Which surface of the target does the binder cover? A patch made of one short helix and the loops around it, with small nonpolar side chains, flexible glycines, and an acidic residue at its edge. The target is a lipocalin-like domain-containing protein from Rhodonellum, and the sequence shown may be only one domain of it. The binder is a minibinder of 93 residues. Every structure and every outcome here is computed, not measured, so any predicted effect on binding may be wrong.

Target sequence: MGMMGLVSSCKDDVEKPKPTLKEEAMEKLTNTTWKLDRVTVDGVNQTAVYSDLTLSFTSTAYNSTNGGVVWPASGTWAFTNEQATVIKRNDGVDVTIQELTAQTLRLAMPWETNTLKPGRVESLAGQHVFTFVK
Starting binder sequence: NEPITPEEREIEREELREILRNPPEWISRMMNALERKRRRAEETGSEEAIKEYEKHAEESAEILEQFMEDVEEVLRARRRERRREERRKQQQQ

How does the starting binder sit on that patch in the model? Through its helices 2 and 3 and the loop before helix 2. From the loop, Pro24 packs against target Val121. On helix 2, Trp26 covers target Val49, Ser123 and Leu124, Arg29 and Met30 also meet the target's short helix, and Arg36 and Lys37 form salt bridges with target Asp52. On helix 3, His56, Glu59, Ile63 and Val74 continue the contact. This design is the first reference; a variant replaces it only if predicted to bind better.

When comparing with the reference, could you kindly tell me if the proline 24 to alanine version has improved binding to the target?

Prediction: No, binding declines by a wide margin, and the reference stays. Pro24 lies in the loop before helix 2, against target Val121. With alanine, the model finds no reliable placement for the binder, so no new contacts can be read. A likely reason is the loss of proline's rigid, nonpolar ring.

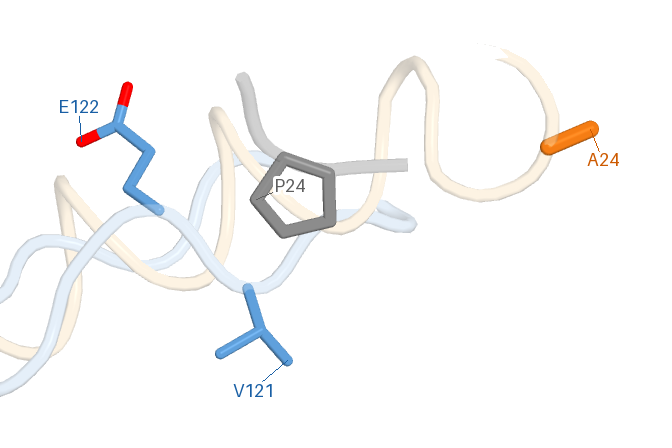
Proline 24 to alanine near target Val121 and Glu122, laid onto the earlier pose, with the old side chain gray, the new one orange and the target blue. Here and below, any dashes link polar atoms that lie close in one sampled model; a bond that most other predictions lack is treated as absent in the text.

Does pairing proline 24 to asparagine with glutamate 25 to tyrosine make this binder a better binder?

Prediction: No, a much worse one, so the reference is unchanged. Pro24 packs on target Val121, while Glu25, at the start of helix 2, only grazes target Gly68. The double variant has no dependable modelled pose. Asparagine puts a polar group where the nonpolar ring was, which may hurt, but the pair cannot be split into separate effects.

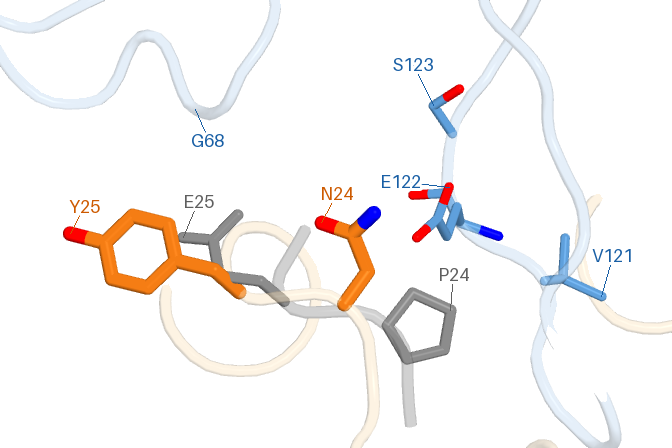
Proline 24 to asparagine and glutamate 25 to tyrosine, laid onto the earlier pose, near target Gly68, Val121, Glu122 and Ser123.

Does arginine 78 to tryptophan render the binder less effective at binding the target?

Prediction: No, more effective, and this variant becomes the new reference. Arg78, far along helix 3, makes only slight contact with target Lys117. Trp78 packs against target Pro118 instead. The inference is that a broad aromatic side chain suits a proline surface better than a positive charge suits a neighboring lysine.

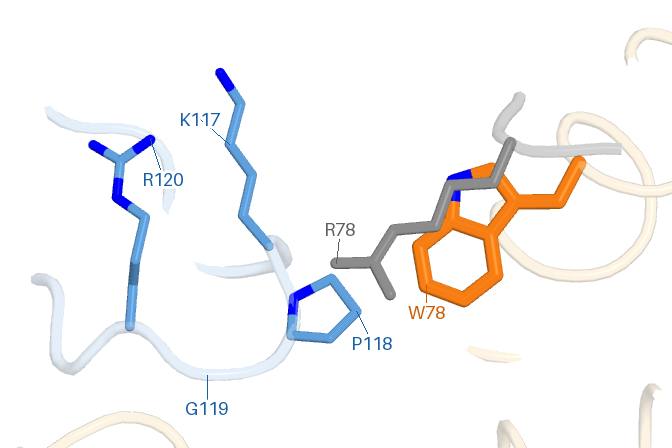
Arginine 78 to tryptophan near target Lys117, Pro118, Gly119 and Arg120.

Tighter or looser binding after proline 24 to histidine together with glutamate 25 to lysine?

Prediction: Much looser; the Trp78 design remains the reference. There, Pro24 lightly touches target Arg120 and Val121, and Glu25 sits loosely beside target Gly68, Val69, Val121 and Glu122. The variant's placement cannot be trusted. Lysine's positive charge near target Glu122 might look favorable, so the contacts do not explain the size of the drop, and neither substitution can be blamed alone.

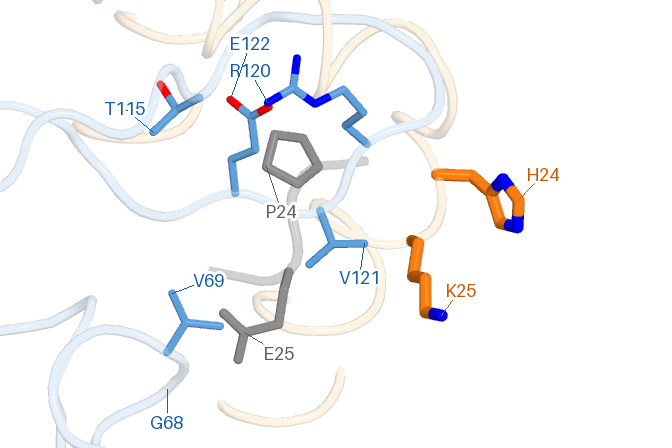
Proline 24 to histidine and glutamate 25 to lysine, laid onto the earlier pose, near target residues including Val69, Arg120, Val121 and Glu122.

We would like to know, if possible, whether the serine 60 to alanine variant should be considered a downgrade from the reference.

Prediction: Yes, a large downgrade, and it is not carried forward. Ser60 is on helix 3, in faint contact with target Ala48. Alanine is slightly smaller and lacks the hydroxyl, yet the model no longer settles on a pose. So light a contact does not account for so large a predicted loss.

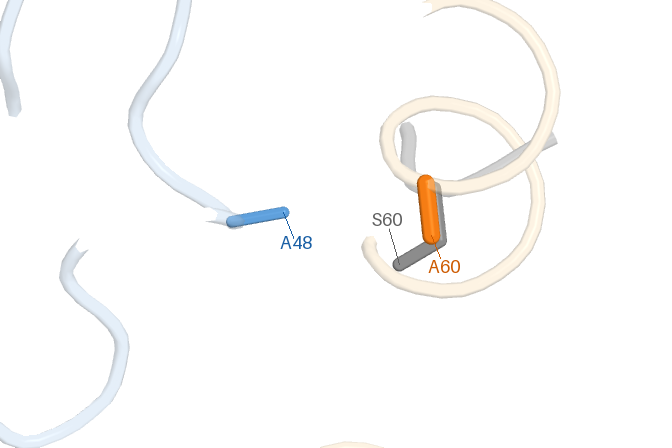
Serine 60 to alanine near target Ala48.

Has the proline 23 to phenylalanine version improved binding to the target, when set against the reference?

Prediction: No, binding declines sharply, and the reference holds. Pro23 is in the loop before helix 2 and comes only lightly near target Arg120. Phenylalanine leaves the binder without a credible modelled position. Its bulk and the loss of a rigid proline may both disturb the loop, though the contacts alone do not show this.

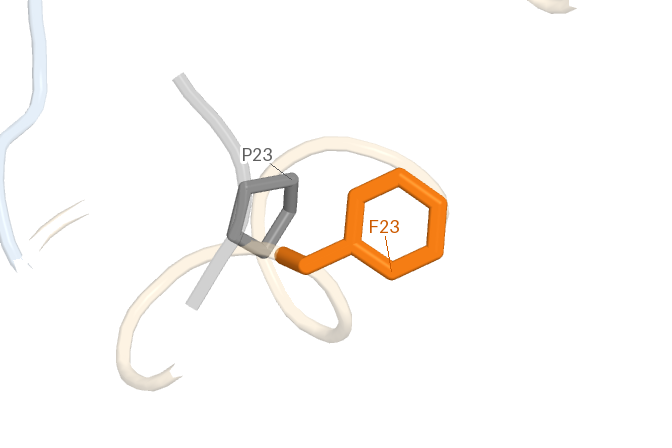
Proline 23 to phenylalanine, laid onto the earlier pose, with no target residue close enough to be drawn.

Does histidine 56 to leucine make this binder a better binder?

Prediction: No, a worse one, so the reference is kept. His56, on helix 3, packs on target Ala48 and hydrogen-bonds to target Ser51. Leu56 packs on both residues but its side chain cannot form a hydrogen bond. Losing that polar link is a plausible cost here.

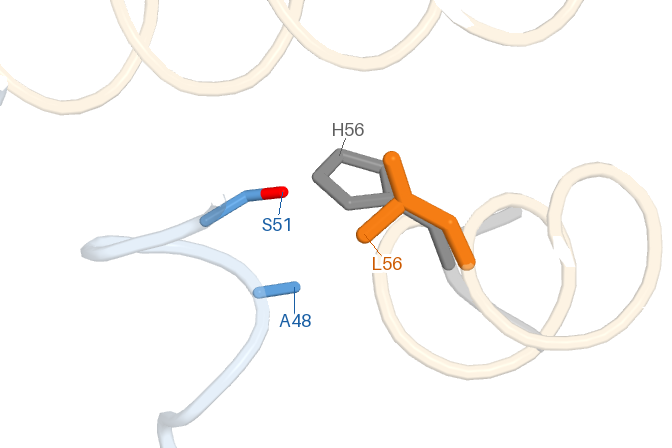
Histidine 56 to leucine near target Ala48 and Ser51.

Is the binder less effective at binding the target with arginine 40 to isoleucine and glutamate 59 to glutamine together?

Prediction: Yes, less effective; the reference does not change. Position 40, on helix 2, has no lasting target contact before or after. On helix 3, Glu59 hydrogen-bonds to target Asn45. Gln59 keeps that bond, adds side-chain hydrogen bonds to the backbone of target Asn45 and Ala48, and packs on Ala48. The contacts look richer, so they do not explain the decline, and the two changes are not separated.

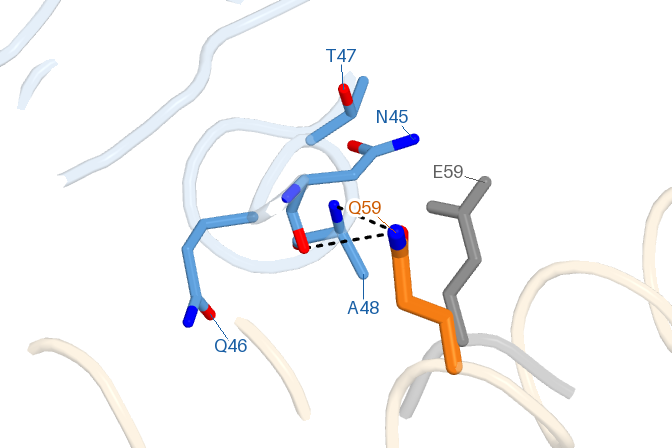
Glutamate 59 to glutamine near target Asn45, Gln46, Thr47 and Ala48.

Tighter or looser binding after proline 24 to glutamate along with glutamate 52 to leucine?

Prediction: Looser, by a large margin, and the reference stays in place. Pro24 touches target Arg120 and Val121 lightly; Glu52, on helix 3, holds a negative charge close to target Asp52, also negative. Leucine removes that repulsion, which should help on its own, yet the pair has no reliable pose. The loss of proline is again a possible cause, but not an isolated one.

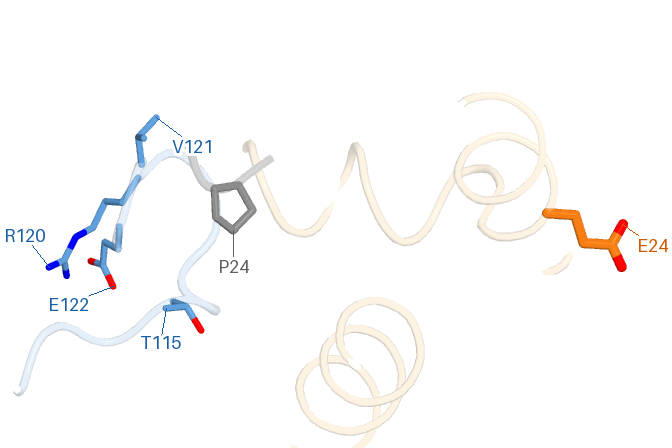
Proline 24 to glutamate, laid onto the earlier pose, near target Thr115, Arg120, Val121 and Glu122.

Should the variant with tryptophan 26 to histidine and histidine 56 to valine be considered a downgrade from the reference?

Prediction: No, an upgrade, and it is the new reference. On helix 2, His26 still packs on target Val49 and Leu124 but gives up Ser123. On helix 3, Val56 only brushes target Ala48 and Ser51, without the old hydrogen bond. Elsewhere, Asn22 gains a hydrogen bond from its backbone to target Arg120, and Arg29 shifts its packing from target Asn66 to Val49, while Glu59 loses its bond to target Asn45. The contacts give no clear reason for the gain, and the two substitutions share it.

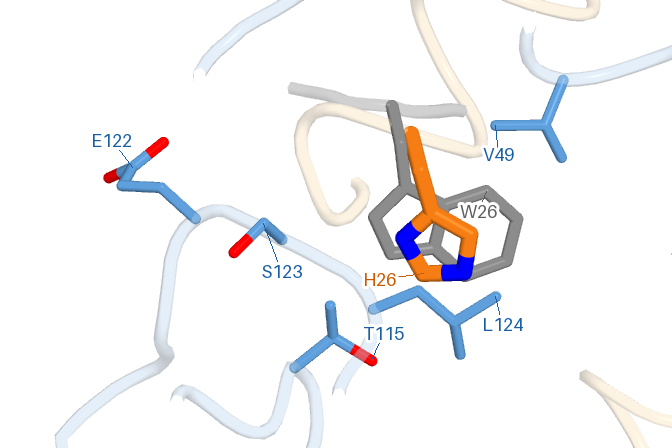
Tryptophan 26 to histidine near target Val49, Thr115, Glu122, Ser123 and Leu124.

Could you kindly tell me if methionine 30 to phenylalanine with aspartate 70 to serine has improved binding over the reference?

Prediction: No, binding falls steeply, and the variant is set aside. Met30, on helix 2, packs on target Ala48 and Val49; Asp70, on helix 3, barely meets target Leu116. The double variant yields no trustworthy pose. Phenylalanine may be too bulky or stiff beside the short helix, but the change at position 70 could also contribute.

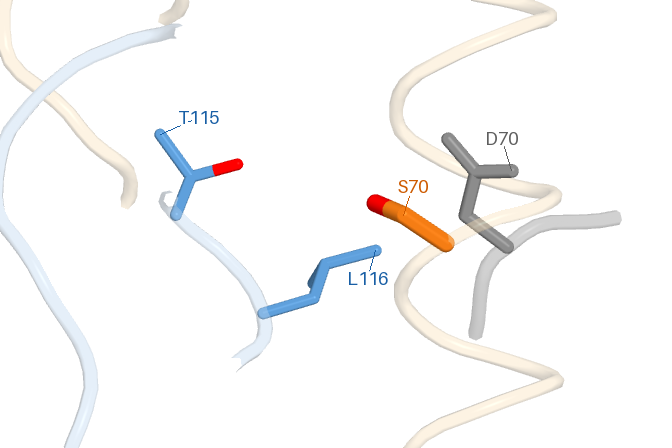
Aspartate 70 to serine, laid onto the earlier pose, near target Thr115 and Leu116.

Does glutamate 59 to serine make this binder a better binder?

Prediction: No, a far worse one, and the reference survives. In the current reference, the side chain of Glu59, on helix 3, hydrogen-bonds to the backbone of target Ala48. With serine, the modelled placement is no longer dependable. Serine is shorter and uncharged, so it probably cannot replace that contact.

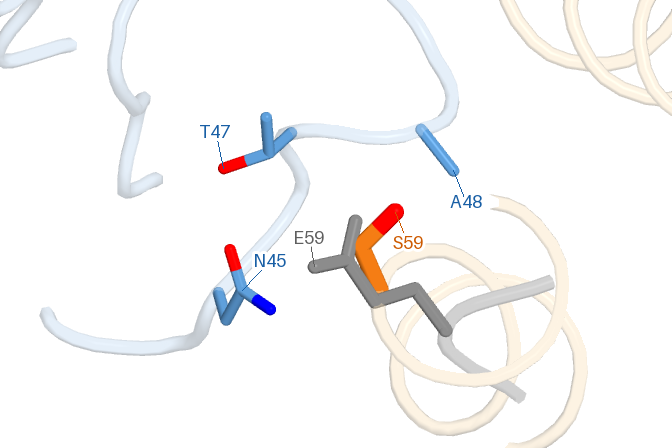
Glutamate 59 to serine, laid onto the earlier pose, near target Asn45, Thr47 and Ala48.

Does arginine 29 to methionine render the binder less effective at binding the target?

Prediction: No, more effective, and it becomes the reference. Arg29, on helix 2, packs on target Val49, Tyr50 and Gly68, and its side chain hydrogen-bonds to the backbone of Val49. Met29 loses that bond but keeps the packing and adds Gly67. Nearby, Glu25 gains contacts with target Gly68 and Val69, and Arg36 with the backbone of Ser51; Asn22 loses its bond to Arg120, and Ile63 its packing on Val49. An uncharged, flexible side chain seems to suit this largely nonpolar spot.

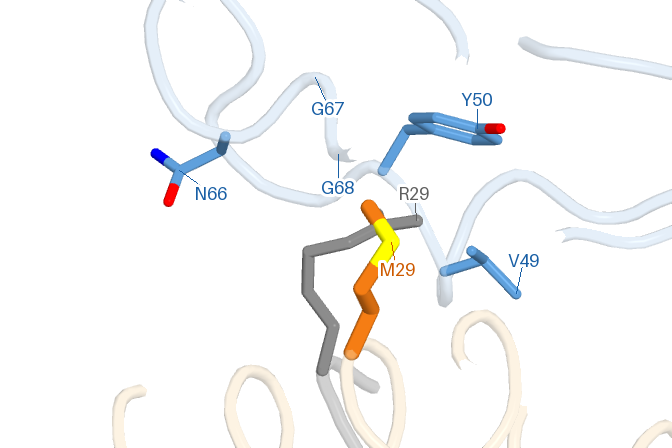
Arginine 29 to methionine near target Val49, Tyr50, Asn66, Gly67 and Gly68.

Tighter or looser binding after glutamate 72 to glycine?

Prediction: Neither, really; the reference is retained. Position 72, on helix 3, has no stable target contact with either residue. A backbone-to-backbone hydrogen bond between Glu25 and target Glu122 disappears, but the predicted binding hardly responds. A side chain facing away from the target plausibly matters little.

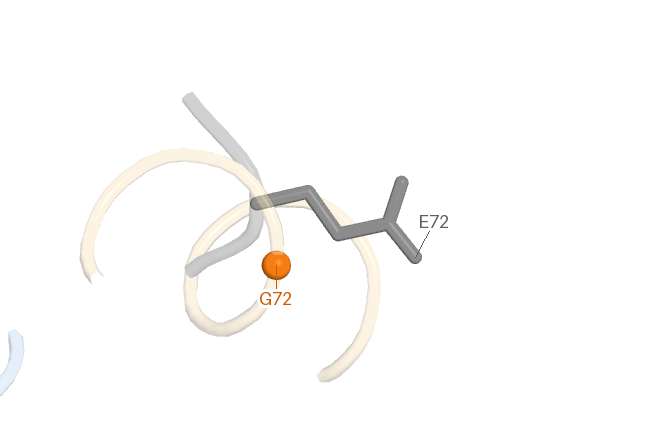
Glutamate 72 to glycine, with no target residue close enough to be drawn.

Is the variant with serine 28 to threonine and methionine 30 to leucine a downgrade from the reference?

Prediction: No, essentially a lateral move, so the reference is not replaced. Position 28, on helix 2, stays clear of the target throughout. Met30 packs on target Val49, and Leu30 packs on both Ala48 and Val49. Leucine is nonpolar and of similar size, which may be why little changes.

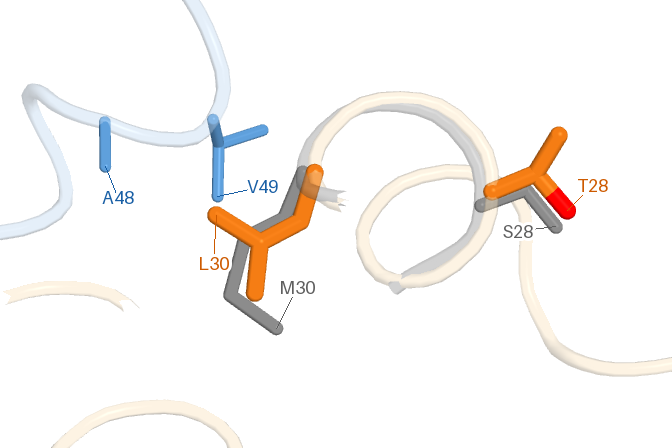
Methionine 30 to leucine and serine 28 to threonine near target Ala48 and Val49.

When comparing with the reference, has the isoleucine 63 to leucine and valine 71 to isoleucine version improved binding?

Prediction: No, binding declines, and the reference stands. On helix 3, Ile63 packs on target Gln46, whereas Leu63 only skims Gln46 and Val49. Val71's slight contact with target Leu116 vanishes with isoleucine, and Phe67 stops packing on Leu116. This thinner nonpolar contact plausibly costs binding, but the pair hides which change matters.

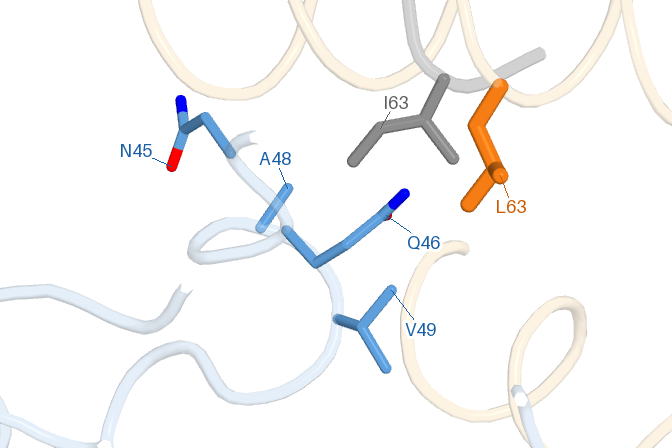
Isoleucine 63 to leucine near target Asn45, Gln46, Ala48 and Val49.

Which design is best overall? The one carrying Trp78, His26, Val56 and Met29, predicted to bind far better than the starting design, with a confidently modelled interface.

Final binder sequence: NEPITPEEREIEREELREILRNPPEHISMMMNALERKRRRAEETGSEEAIKEYEKVAEESAEILEQFMEDVEEVLRAWRRERRREERRKQQQQ

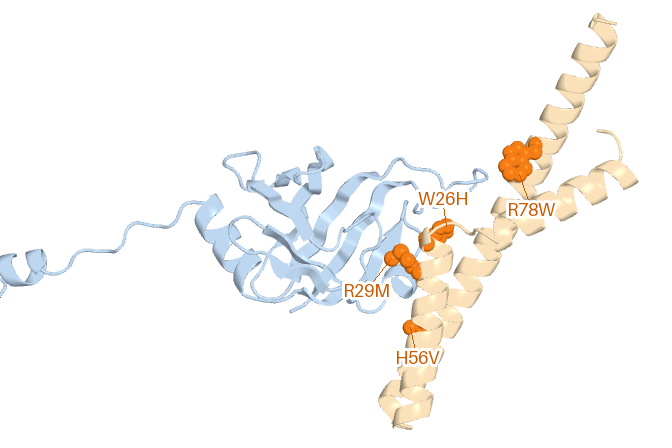
The whole final complex, target pale blue and binder pale orange, with side chains that differ from the start as orange spheres.

What does this target want from a binder, as far as the predictions favor anything?

On helix 2, they favor flexible, nonpolar side chains against the target's short helix and glycine loop: methionine at 29, and methionine or leucine at 30. Phenylalanine at 30 fares badly, though only alongside another change. Arg36 and Lys37 keep their salt bridges with target Asp52, so basic residues look sensible there, though neither is tested.

On helix 3, an aromatic tryptophan at 78 suits target Pro118. Glu59 is best kept, since serine is poorly tolerated, and glutamine accompanies a decline in a pair. Ile63, Phe67 and Val74 supply nonpolar contact near target Gln46 and Leu116. Ser60 is also best left alone, for reasons the contacts do not reveal. Position 56 is less settled: leucine alone hurts, while valine belongs to a winning pair with His26.

In the loop before helix 2, the prolines at 23 and 24 are worth keeping. Every variant that replaces either one is predicted to be far worse, although only phenylalanine at 23 and alanine at 24 are tested alone.